The target is an S1 motif domain-containing protein from bdelloid rotifers, possibly a single domain of it. Its binding site combines a largely nonpolar stretch near the N-terminus with loops, strands and helices from later in the chain. The partner is a 67-residue minibinder with three helices and a short tail.

Target sequence: MTTSTIDSSVQKQLVVPGKILTDDTSNFMRGHGTYVDSTKSHLKASVAGVVNKVDRLLCVEPVENTRYLGEVGHVVIGRVLKVDQSRWIVDIQSRLDAYLPLASVNLPGGENRRRIEDDERNMRQYLKEGDLFSAEIQQMYQDGTLALQTRNLRYGKLGEGILVHVRSSLVKRTKNHFHSLPCGASVIRGCNGAIWICPPISTSSSDNNIVDTGGYVKNIESVSIDVRKTIVRLSNCIQILNQLGLPIYDTSIMDIYDISQEYEIDELIQPKIIQILSKNLQQQKEIINGGGGEGGGNKQDLYSHDMQEE

Starting binder: SEIEELKEEFAEIYQQEFPNEVDYDEIFKKFEDFVEDNKDLSPEQYLILLVNLFQSYFLLFFKFFYR

Modelled complex:
Amino acid sequence: MTTSTIDSSVQKQLVVPGKILTDDTSNFMRGHGTYVDSTKSHLKASVAGVVNKVDRLLCVEPVENTRYLGEVGHVVIGRVLKVDQSRWIVDIQSRLDAYLPLASVNLPGGENRRRIEDDERNMRQYLKEGDLFSAEIQQMYQDGTLALQTRNLRYGKLGEGILVHVRSSLVKRTKNHFHSLPCGASVIRGCNGAIWICPPISTSSSDNNIVDTGGYVKNIESVSIDVRKTIVRLSNCIQILNQLGLPIYDTSIMDIYDISQEYEIDELIQPKIIQILSKNLQQQKEIINGGGGEGGGNKQDLYSHDMQEE
Amino acid sequence: SEIEELKEEFAEIYQQEFPNEVDYDEIFKKFEDFVEDNKDLSPEQYLILLVNLFQSYFLLFFKFFYR
């Protein structure tokens, strides 16, 4: 098996998300970083990156191409590549193939008995090609494939929000990967390096919408400009953590978010501003540690830590 | 050249998704300013900057893009 000649034939073709890679989906297999527009049968890039074609397999390799190996119990965010007969084929940016069996999801409606027979026909009503969802890795098989599950009510289809890709090694593994941040947004930190930022809508188990988990009821709920600003700022702040190689978790996200408030949201993508914020973060850590350690951590001032400790 | 093609393609994709509601001249002007300030960028870094600028601008003023 040789892959080197194929890489040469398509090397360095950069694509943006949404770029049509081919009109003829029957002649090409769907690889990582691609999806099919179910209404037009176009294979499209789902991430920014470099097109990689091996025989009939089309992939888009992200610019920061660090493949996630997968571990049982990890929370991940995936995108549906294909709806198969009793499972969804899913892209979680992993080296190993991933799928979500129909048996591993909570079916909407709560009428357990009556839905078993027709559920395979209705799979696209739950998740269709291109949809994003949160899940947990349930099992790794000997052939290297990863089986996902969404049986916990906190998992499921993602609604409106923004997806940020970071290096999976930077996502700090903690007991809780679902956060309601004090700034007014919700974040899901996928161990696969996919981070979801959305309005402060809890995915708790208390409502009918929890069974659908962002299902088929179109909610044209307006999102205020203040919430949109928060979400975009968080997205840019998480990308700063990624570029700086810093661990990504609820505390680090809020630390960078708070110091970023002195800059306009679109300034946060500029390398010169990122360097300034890096220095401010380092100074903030040095003052806390040198000034008295944990006592300084009880500061509830919104944006900065006082230098006066003990 | 290739970078101009990427700019035009991305703007075209966004216009297809959200037709004629975006001031692309403003986005392109900001992008040119960023390029002037960051001339040492690799083509891959340039692509990331372009994508992040478009998404930040678009999400601020128009509508979420969940892709």

All structures and outcomes here are predictions from a model, with no experiment behind them. Each step is compared with the reference, the best design so far, which is initially the starting binder.

## Step 1: Position 41

What follows from L to N at position 41, in the loop before binder helix 3?

Prediction: The mutation is predicted to be deleterious, and the model can no longer place the binder confidently. L41 has no stable contact with the target, so the interface offers no explanation. The leucine may support the binder's own fold.

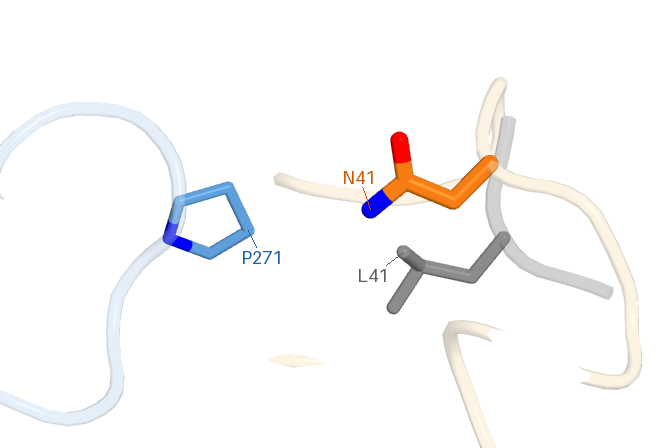
L to N at position 41, overlaid on the earlier pose near target P271, with the old side chain gray, the new one orange and target residues blue. The close-ups each come from a single predicted structure, whose polar contacts are dashed; the description keeps to bonds found in a majority of the models.

## Step 2: Position 2

Does E to D at position 2, early in helix 1, matter?

Prediction: A neutral effect is predicted, and the reference stands. E2 only grazes target K12 and L14, and the shorter aspartate makes no lasting contact, so there seems little to lose.

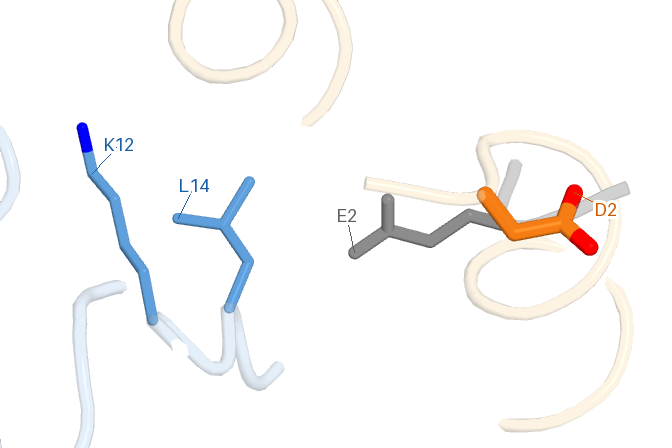
E to D at position 2, with target K12 and L14.

## Step 3: Position 34

How does helix 2 take F to W at position 34?

Prediction: This is predicted to be deleterious. F34 rests against target I269 and Q270, whereas the tryptophan variant has no reliable placement. The larger ring may not fit.

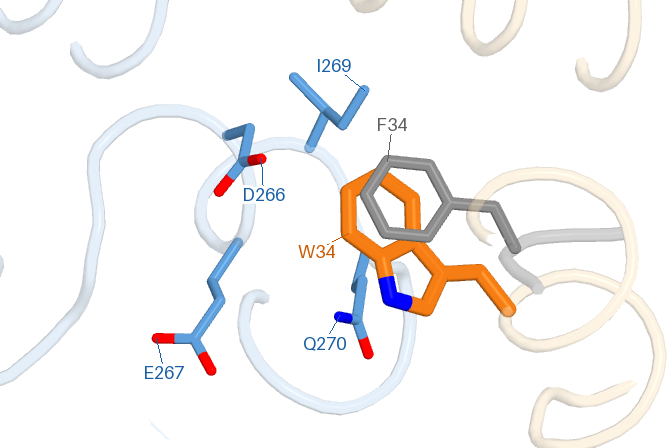
F to W at position 34, with target D266, I269 and Q270.

## Step 4: Position 13

What about I to K at position 13, in helix 1?

Prediction: The model predicts a deleterious effect and leaves the binding mode uncertain. I13 lies against target G18 and K19. Lysine would trade nonpolar packing for a positive charge beside another, a plausible cost.

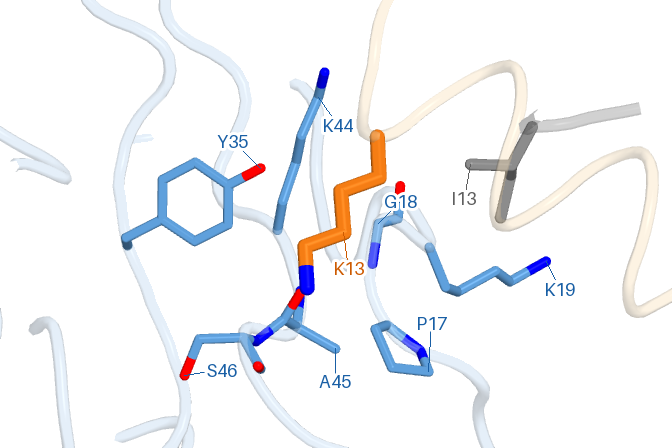
I to K at position 13, overlaid on the earlier pose near target G18 and K19.

## Step 5: Positions 34, 55 and 56

What happens with F to M at position 34, Q to R at position 55 and S to N at position 56 together?

Prediction: The combination is predicted to be beneficial and becomes the reference. Flexible M34 keeps the contacts with target I269 and Q270 and adds D266. In helix 3, R55 hydrogen-bonds to the backbone of target L163, where Q55 had no consistent partner. N56 preserves serine's hydrogen bond to target N236 and also meets V232. Binder N38 and N52 gain hydrogen bonds to the target's K272 backbone and Q239, respectively. No single mutation can be credited.

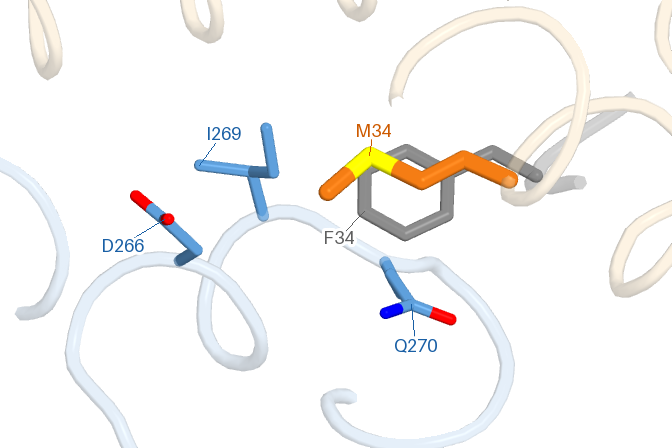
F to M at position 34, with target D266, I269 and Q270.

## Step 6: Position 60

How does L to Y at position 60, late in helix 3, fare?

Prediction: Tyrosine is predicted to be deleterious. L60 sits against target K229 and V232, while Y60 keeps only K229. A flat, polar-tipped ring probably suits this helical surface less well.

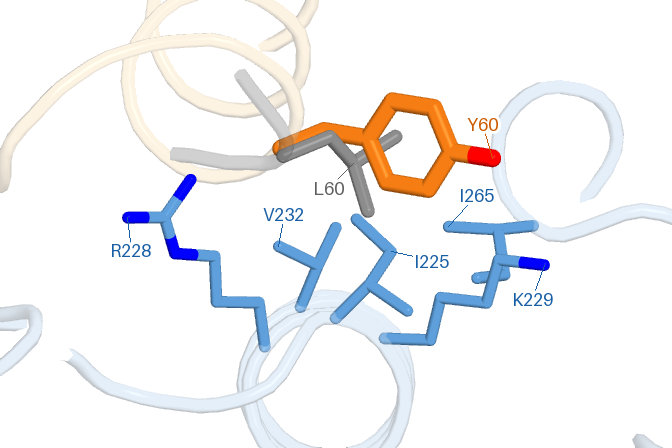
L to Y at position 60, with target K229 and V232.

## Step 7: Position 63

What does K to G at position 63, in the tail, do?

Prediction: It is predicted to be strongly beneficial, giving a new reference. K63 has no regular target contact, and G63 merely brushes target R228. Binder F65, however, now settles against target G161 and V223. Glycine may let the tail bend into place, and removing a positive charge near R228 could also help.

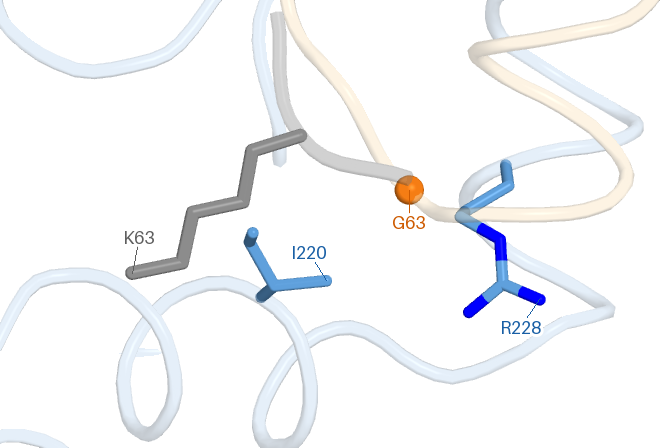
K to G at position 63, with target I220 and R228.

## Step 8: Positions 60, 66 and 67

What comes of L to I at position 60, Y to R at position 66 and R to F at position 67?

Prediction: Together they are predicted to be strongly deleterious. I60 keeps target K229 and V232 and adds I225 and R228. Y66 only skims the target, whereas R66 reaches its R79, L132 and W196 and the backbone of L158 and G159. F67 leans on target P17 and Y35, keeping a backbone hydrogen bond to R79 but losing arginine's bond to the G159 backbone.

Meanwhile, binder F10 leaves target P17, and binder F65 leaves target G161 and V223. The new contacts apparently fail to make up for these losses.

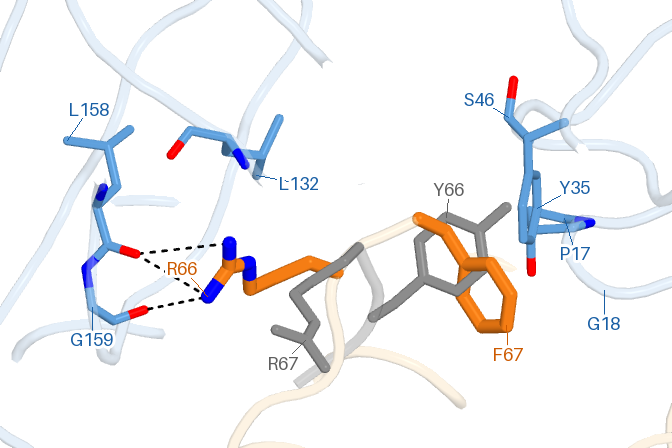
R to F at position 67 and Y to R at position 66, with the old binder overlaid on the new pose near target P17, Y35, L132 and G159.

## Step 9: Positions 13, 49 and 67

And I to F at position 13, L to I at position 49 and R to Q at position 67?

Prediction: A strongly deleterious effect is predicted, and the binder shifts. F13 meets target V16 in place of G18 and K19. I49, in helix 3, retains target I269 and adds P271. Q67 loses arginine's hydrogen bonds to target R79 and G159, and binder F10 again parts from target P17. Any of the three mutations could contribute.

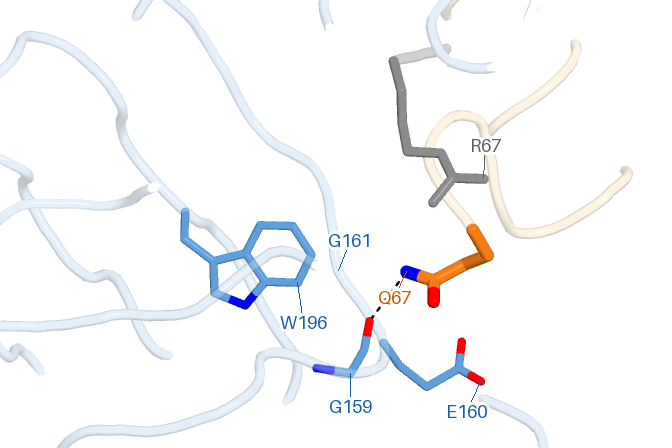
R to Q at position 67, with the old binder overlaid on the new pose near target G159, E160, G161 and W196.

## Step 10: Position 67

What does R to F at position 67 do alone?

Prediction: By itself, it is predicted to be strongly deleterious. The hydrogen bonds to target R79 and G159 give way to packing against P17. Binder F10 loses that proline, and binder F65 loses target V223. As both neutral replacements accompany large setbacks, arginine's charge and hydrogen-bond donors may help position the tail.

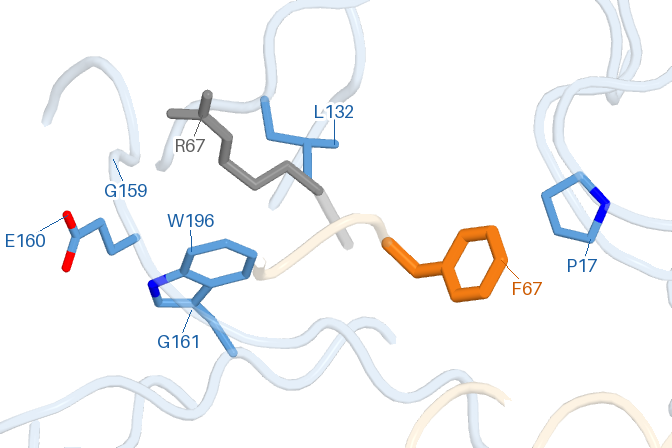
R to F at position 67, with target P17, G159 and W196.

## Step 11: Position 34

How does M to Q at position 34 compare?

Prediction: Glutamine is predicted to be deleterious. It hydrogen-bonds to target D266 but gives up methionine's packing on I269 and Q270. Binder K30 also loses its salt bridge to target D266, and binder N38 its bond to target Q270. With the tryptophan result, this suggests a preference for a nonpolar side chain of moderate size.

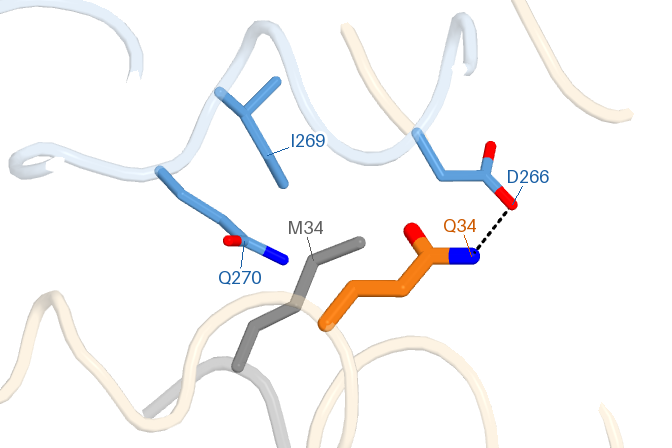
M to Q at position 34, with target D266, I269 and Q270.

## Step 12: Positions 37, 56 and 66

What follows from D to Q at position 37, N to Y at position 56 and Y to Q at position 66?

Prediction: The set is predicted to be strongly deleterious, with no dependable arrangement of the complex. Binder D37, in helix 2, and Y66 touch the target only lightly, whereas N56 engages target V232 and N236. Crowding by Y56 is conceivable, but it is not tested separately.

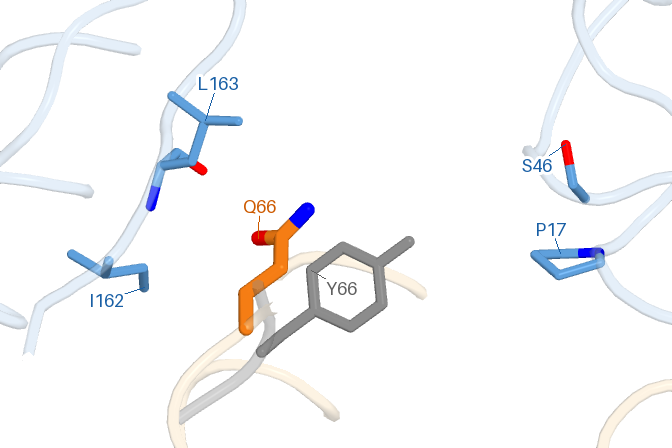
Y to Q at position 66, with target P17, S46, I162 and L163.

## Step 13: Position 30

What is the effect of K to E at position 30, in helix 2?

Prediction: The charge reversal is predicted to be beneficial, and this variant becomes the reference. Yet it replaces a salt bridge to target D266 with two neighboring negative charges. Binder L47 gains target V16, while binder L59 loses target I162. These contacts do not account for the improvement.

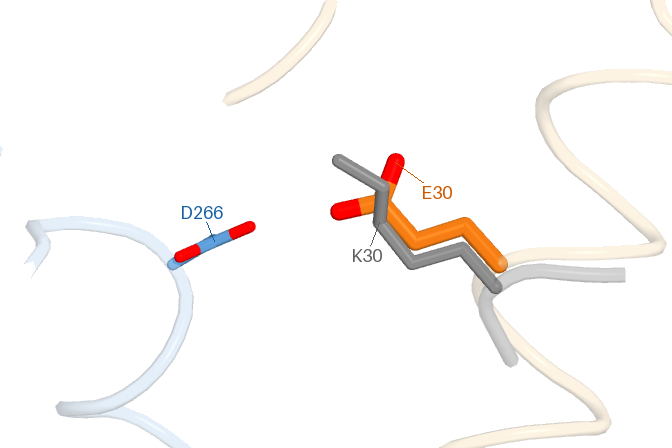
K to E at position 30, with target D266.

## Step 14: Position 59

How does helix 3 respond to L to Q at position 59?

Prediction: The effect is predicted to be strongly deleterious. L59 nestles against target R228, I231 and V232, while Q59 touches I162 instead. Binder V51, R55 and L60 each lose a packing contact too. A polar amide probably cannot replace leucine on this largely nonpolar patch.

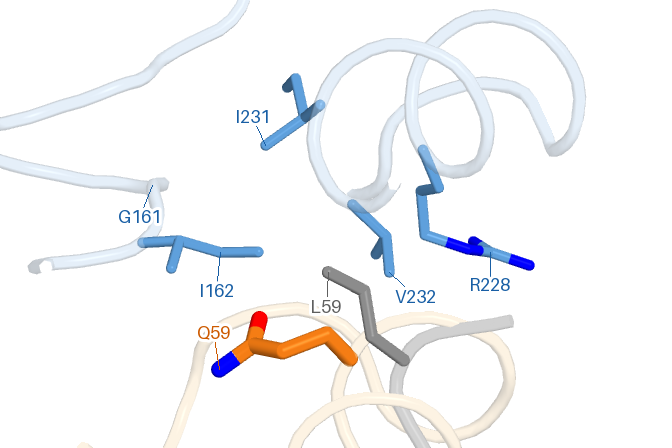
L to Q at position 59, with target I162, R228, I231 and V232.

## Step 15: Positions 2, 41 and 59

What about E to Q at position 2, L to N at position 41 and L to F at position 59?

Prediction: These are predicted to be strongly deleterious, leaving the binder's placement unresolved. Binder E2 and L41 only graze target Q11 and P271, respectively. Phenylalanine might crowd L59's place beside target I231 and V232, but N41 is unfavorable alone in step 1, so F59 cannot be singled out.

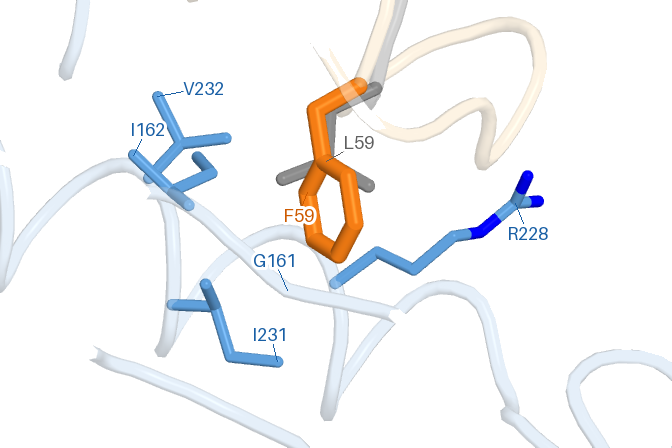
L to F at position 59, with target R228, I231 and V232.

## What the target asks of a binder

The best design comes from step 13 and carries E30, M34, R55, N56 and G63. It is predicted to be far better than the start, with a confidently modelled interface.

Final binder: SEIEELKEEFAEIYQQEFPNEVDYDEIFKEFEDMVEDNKDLSPEQYLILLVNLFRNYFLLFFGFFYR

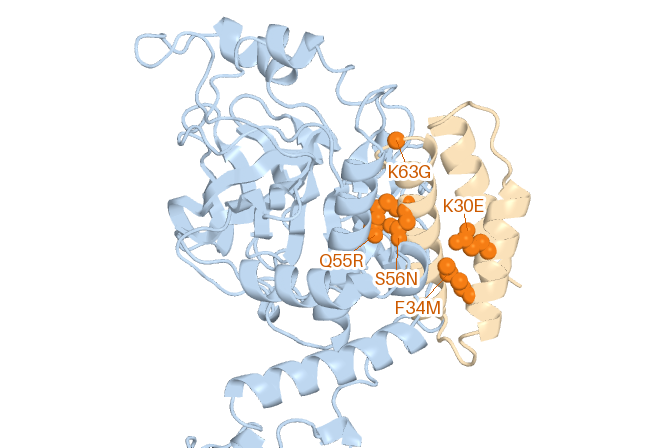
The final complex, with the target pale blue, the binder pale orange and side chains that differ from the start as orange spheres.

The predictions favor nonpolar packing in three areas. Binder L6, F10, I13, L47 and V51 cover the target's L14 to K19 stretch. Binder M34, L49 and L53 gather around target I269. Binder L59 and L60 meet the target helix bearing V232, with F65 nearby on target G161, V223 and I231.

Hydrogen bonds complete the modelled interface: binder N52, R55 and N56 pair with target Q239, S235 and N236, respectively, though their individual worth is untested. The tail does best with glycine at 63 and arginine at 67. Glutamate is favored over lysine at 30, for reasons that remain unclear.

The predictions argue against lysine at 13, tryptophan or glutamine at 34, asparagine at 41, glutamine at 59, tyrosine at 60 and phenylalanine at 67.